Q: The target is a PilT protein domain-containing protein with this sequence: MYVETDFLLALLKDSDWLQAEAKAALDEHEVETSILAYAELFLLLDDYDVDRVRAISNLVELVPVRPEEHSQAVLKAVKYQDEHGMTNFDSLHAGMVDTWETPVLGSERDYDDLEIERIPLEPTNEESE

The starting design is a 63-residue minibinder: QFRFFEEGLSPEERRENFEDFMREFVSELESVLRYGVSSPEAFERVLDFGARILEEFREAFRQ

Predicted starting complex, target first:
Amino acid sequence: MYVETDFLLALLKDSDWLQAEAKAALDEHEVETSILAYAELFLLLDDYDVDRVRAISNLVELVPVRPEEHSQAVLKAVKYQDEHGMTNFDSLHAGMVDTWETPVLGSERDYDDLEIERIPLEPTNEESE
Amino acid sequence: QFRFFEEGLSPEERRENFEDFMREFVSELESVLRYGVSSPEAFERVLDFGARILEEFREAFRQ
């Protein structure tokens, strides 16, 4: 399953409301991500008082980067950005998920409007929605 | 082939190199996002550069 930067932040931040769910998902699923998630994380961590090298090194052992071709992901990302008005990183994640033909495991509901499958990371109940 | 994993580097030097190369990669990626790309292949090369940094340093930190 593909996870993106919010999943990595959930693992890293003790105060994250989804940390328990992210840790459980590591035990129950084979998760992976793209270099885009780690690029976004590197940017976000610039504002934190953390050792970015140590944080990324620890995370990459838990959530490996899949070494696959990215060229088709870019083409699909442009499609999603044009059709749905997604941000640049969100559209790139969607393009990767589409190219890899895998669900995204995450809490971003904007993926529900796309031609990709989202597996909710957030807690749900029988009547959520 | 990739120069991130060279013999004789201290752990501190490896960390500094990782940060320098990641900063370069992110700078190139931000430029692509801001100004666009001339082709999908140009974007792929930027992403491959980032993936190589992580792969090489992941292997180096495992040893």

Where do the two meet?

A: The binder lays two helices across a mostly helical site. The target offers nonpolar side chains there, including I35, A39, F42, V53, V74, F89 and L92, alongside polar or charged ones such as R52, E61, H70 and N88. All structures and binding outcomes here come from computation, not from measurement. Each step is compared with the reference, meaning the best design so far.

Q: What does R23K+L29F do to the starting design?

A: Predicted binding is weaker, so the start remains the reference. Binder R23 sits near the like-charged target R52, and binder L29 rests against target L36 and F89. Lysine keeps the positive charge, while phenylalanine adds bulk that may be hard to fit. The variant cannot be placed reliably on the target, and neither swap can be singled out.

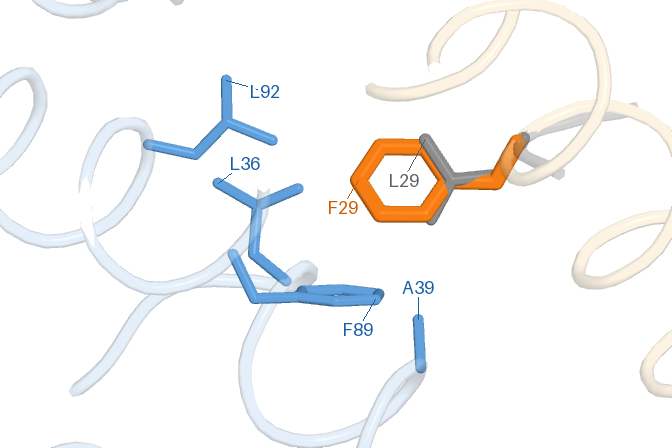
L29F overlaid on the reference pose, with the old side chain gray, the new one orange and target L36, A39, F89 and L92 blue. In every panel, a dashed line is a polar contact in that particular model; the text goes by what most predictions agree on, which may be fewer bonds.

Q: What about F61L, near the end of helix 2?

A: The predicted effect is large and positive, and this becomes the reference. The phenylalanine touches target V53, whereas the leucine meets target S57. Elsewhere, binder D48 gains a hydrogen bond to target H70, and binder V37 and L54 reach target V78 and V60 respectively, though binder L29 leaves target L36. The smaller side chain may let the whole binder settle more favorably.

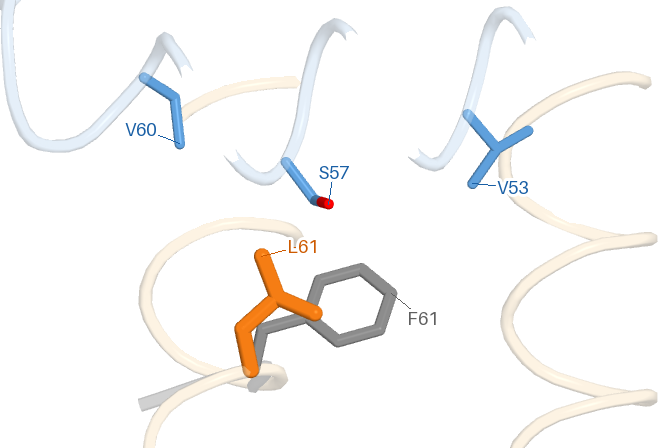
F61L beside target V53, S57 and V60.

Q: And E30L, in helix 1?

A: Predicted binding is stronger, so E30L joins F61L in the reference. Both glutamate and leucine lie against target L43, and a nonpolar partner probably suits that leucine better than a carboxylate, which is costly to shield from water. The gain comes despite binder L54 losing touch with target V65.

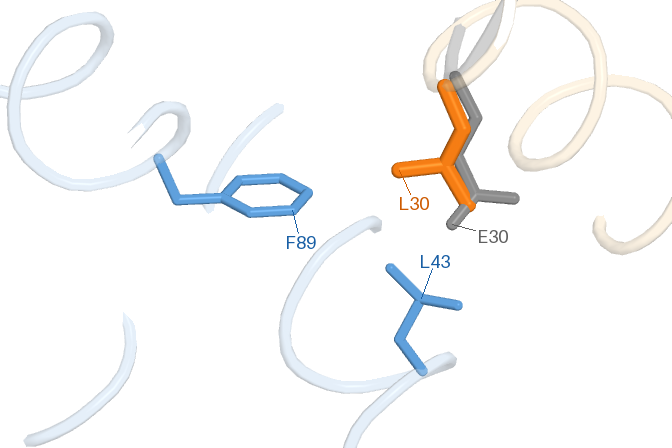
E30L with target L43 and F89.

Q: How does F43Y, in helix 2, fare?

A: Predicted binding is essentially unchanged, and the swap is not kept. Binder F43 touches target V74 and L92, while tyrosine retains only V74. Binder E44 picks up target S71, and binder V37 loses target V74. The added hydroxyl seems to bring no net benefit.

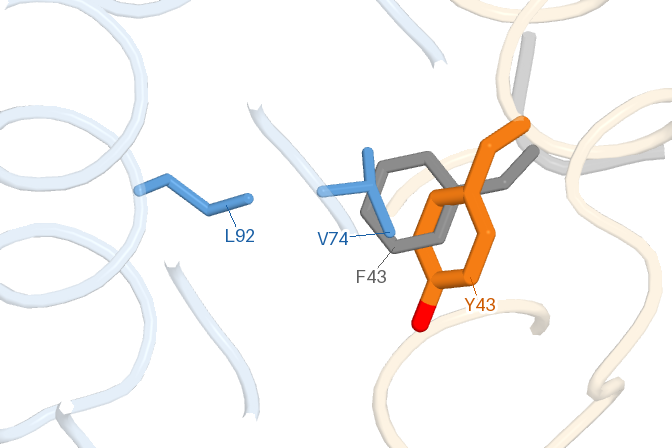
F43Y next to target V74 and L92.

Q: What happens with F43L+R62F?

A: This step has a positive predicted effect, and both swaps enter the reference. Leucine at binder position 43 keeps target V74 but gives up L92. At position 62, a salt bridge to target E61 gives way to a ring resting against that residue. Hydrogen bonds involving the backbone also appear, from binder L33 to target N88 and from binder V37 to target Q81. Since the swaps arrive together, neither can take the credit alone.

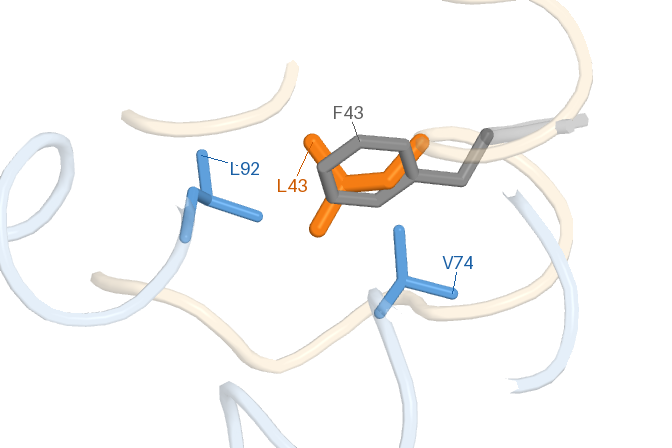
F43L with target V74 and L92.

Q: What comes of M22E+L33I, both in helix 1?

A: Predicted binding is much weaker, and the reference stands. Binder M22 lies against target F42, while binder L33 touches target N88 and L92 and makes the backbone hydrogen bond to N88. No dependable pose emerges for the variant. A charge beside an aromatic ring could be responsible, as could isoleucine's branching close to the backbone.

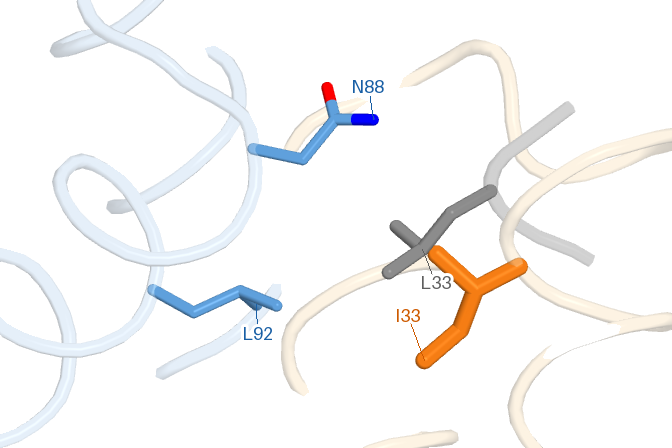
L33I overlaid on the reference pose, near target N88 and L92.

Q: And R15N+L47R?

A: The predicted effect is strongly negative, so both are dropped. Binder R15, in helix 1, forms a salt bridge with target D51 and touches target V53. Binder L47, in helix 2, sits against target I35 and H70. The variant's placement is uncertain, but asparagine cannot supply that salt bridge, and arginine would bring a long, charged chain into a partly nonpolar spot. Either might matter.

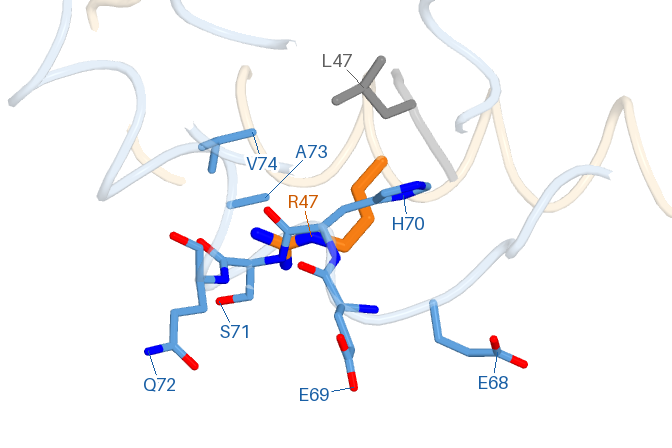
L47R overlaid on the reference pose, along target residues E68 to V74.

Q: What does F25D do on its own?

A: It makes predicted binding far weaker and is set aside. Binder F25, in helix 1, covers target I35 and A39. With no trustworthy pose the new contacts are unknown, but a short, charged aspartate is probably a poor cover for two nonpolar side chains.

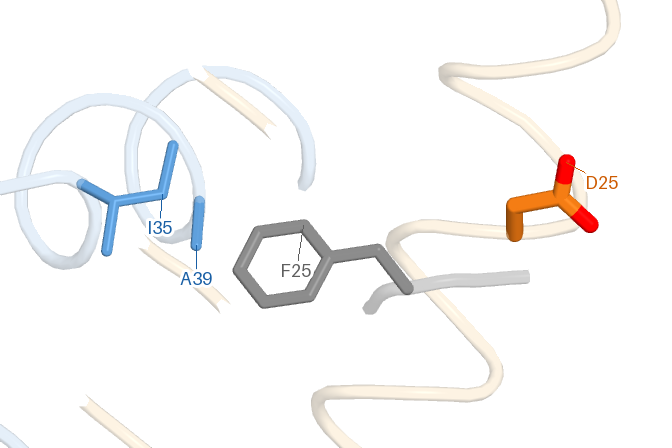
F25D overlaid on the reference pose, by target I35 and A39.

Q: How about L47F?

A: Predicted binding is much weaker, so leucine stays. The ring keeps leucine's partners, target I35 and H70, and adds target L36 and V74. However, binder A51 loses target I35 and P67, and binder E44 loses target H70. The larger side chain may push its neighbors off the surface, so touching more residues need not mean fitting better.

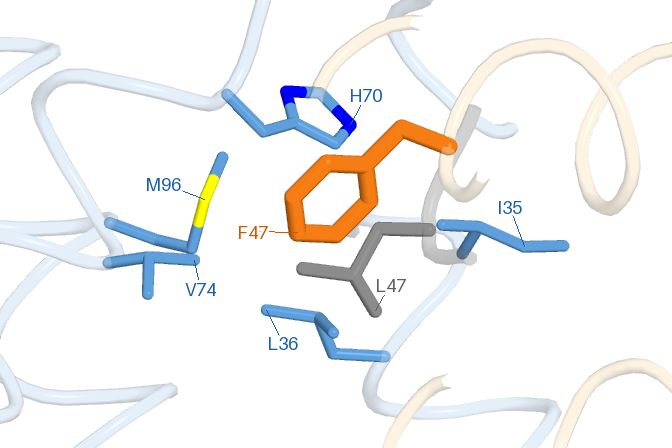
L47F among target I35, L36, H70, V74 and M96.

Q: What is the result of L43G+A51R, both in helix 2?

A: A large negative predicted effect, which leaves the reference as it is. Glycine only grazes target V74, where leucine makes steady contact. Arginine reaches target V65 in place of alanine's partners, target I35 and P67. Helix 1 contacts shift too, with binder L29 trading target F89 for L36 and L92. Glycine may loosen its helix, or arginine may be too big for alanine's place; this step cannot separate the two.

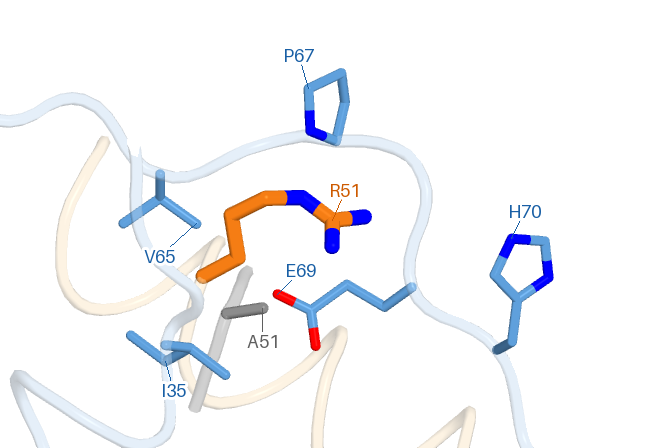
A51R with target I35, V65, P67, E69 and H70.

Q: And F25R?

A: Predicted binding is far weaker, and phenylalanine is retained. The variant has no reliable placement to compare with the ring's seat on target I35 and A39. Since aspartate also fares badly, this patch appears to disfavor charge of either sign.

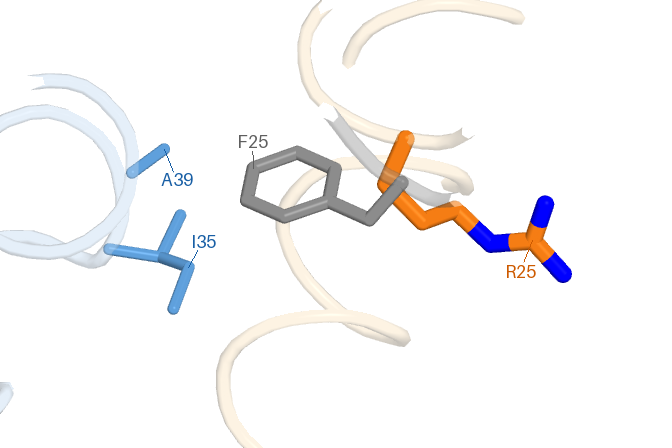
F25R beside target I35 and A39.

Q: Where does L47Y land?

A: Its predicted effect is strongly negative, so it is not carried forward. Leucine fits against target I35 and H70, but the tyrosine variant settles into no convincing pose. Together with L47F, this suggests that an aromatic ring is the wrong shape for the space.

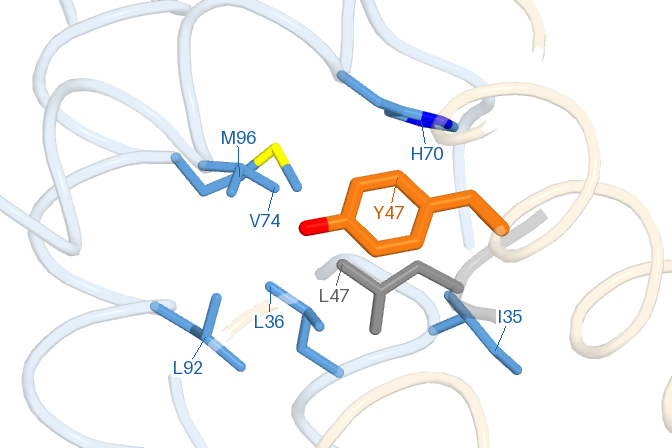
L47Y amid target I35, L36, H70, V74, L92 and M96.

Q: What does L29V do?

A: It leaves predicted binding much weaker, and the reference holds. Binder L29 reaches target F89, while valine's contacts cannot be read with confidence. Valine is shorter and less suited to a helix, which may explain why so modest a change costs so much.

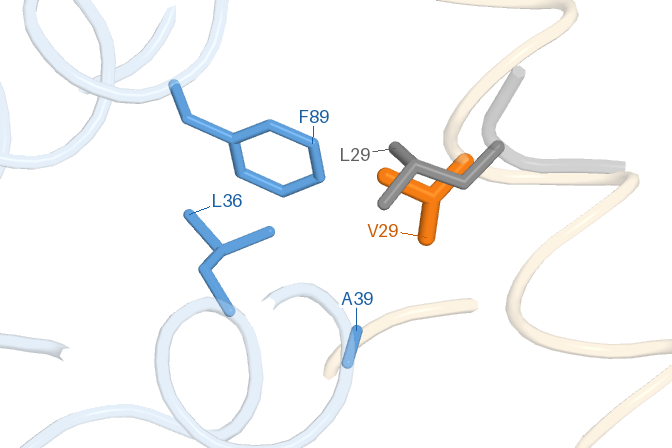
L29V near target L36, A39 and F89.

Q: What about F25I+F57T?

A: The pair has a large negative predicted effect and is discarded. Isoleucine keeps target I35 but loses A39. Binder F57, in helix 2, only brushes target V53 and S57, and threonine makes no lasting contact. New hydrogen bonds form to target S71 and the backbone of target V65, but binder E19 loses its salt bridge to target R52, and binder V26 loses target F42. Helix 1 may be less well seated, through either swap.

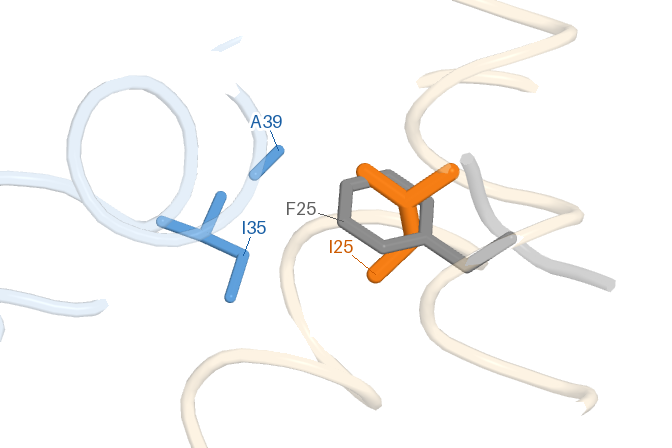
F25I with target I35 and A39.

Q: And F25I+R58A?

A: Predicted binding is far weaker, so neither is kept. Here isoleucine hardly reaches target I35 and A39. Alanine at binder position 58, in helix 2, still touches target V60 but gives up arginine's salt bridge with target E61. The bridge from binder E19 to target R52 disappears again. F25I is common to both steps, which makes it a suspect, though it never appears alone.

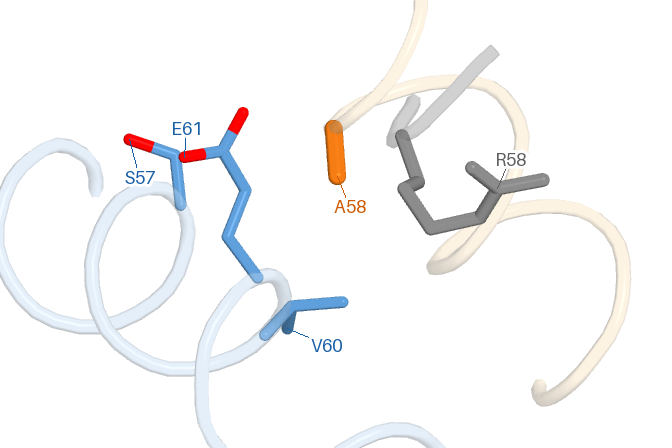
R58A beside target S57, V60 and E61.

Q: How does V37F+L47T turn out?

A: The predicted effect is strongly negative, and the reference is unchanged. Binder V37, in the loop between the helices, nestles among target A77, V78, Q81, N88 and L92. Phenylalanine adds target V74 but loses A77 and the backbone hydrogen bond to Q81. Threonine at binder position 47 keeps target I35 and exchanges H70 for L36. A crowded loop or a smaller, more polar residue at 47 could each contribute.

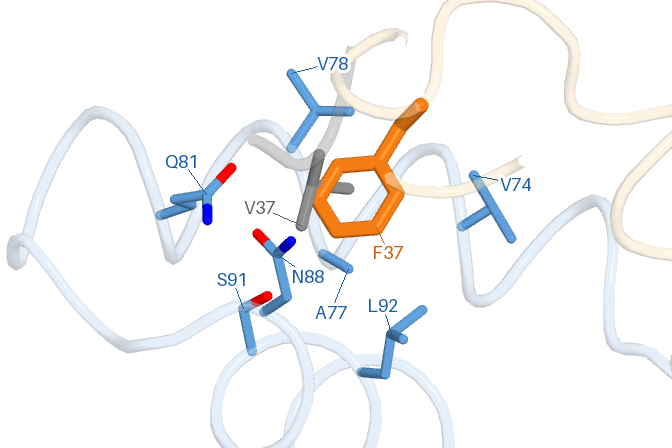
V37F among target V74, A77, V78, Q81, N88 and L92.

Q: What does L47V give?

A: Much weaker predicted binding, so leucine remains. No pose is reliable enough to show what becomes of the contacts with target I35 and H70. Valine is nonpolar too, so leucine's reach and shape probably matter as well as its chemistry.

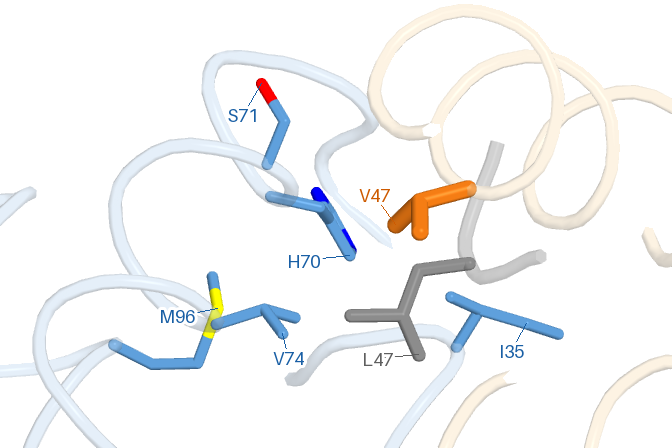
L47V with target I35, H70, S71, V74 and M96.

Q: Which design ranks highest overall?

A: The one carrying E30L+F43L+F61L+R62F, with a confidently modelled interface and much stronger predicted binding than the start. Its sequence is: QFRFFEEGLSPEERRENFEDFMREFVSELLSVLRYGVSSPEALERVLDFGARILEEFREALFQ

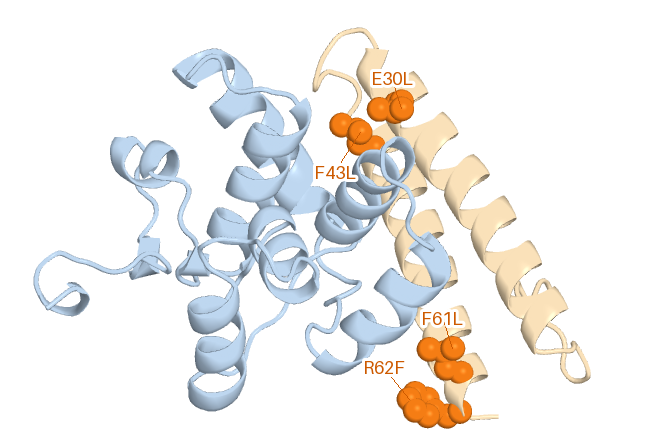
The whole final complex, with the target pale blue, the binder pale orange and the side chains that differ from the start as orange spheres.

Q: What does this target want from a binder?

A: The predictions favor a closely fitted nonpolar core. That means phenylalanine at binder position 25 over target I35 and A39, leucine at 47 against target I35 and H70, and leucine at 29 reaching target F89. They also favor leucine at 30 beside target L43, and especially leucine over phenylalanine at 61, by target S57. Binder L43 and F62 are favored as a pair.

Around that core, the best model keeps binder M22, L33, V37 and a small A51 against the target, with salt bridges from binder R15, E19 and R58 to target D51, R52 and E61 respectively. No step isolates their individual worth.

The predictions argue against charge at binder position 25, valine at 29, and either aromatic rings or valine at 47. At these positions, a side chain's size and shape appear to count for more than how many target residues it touches.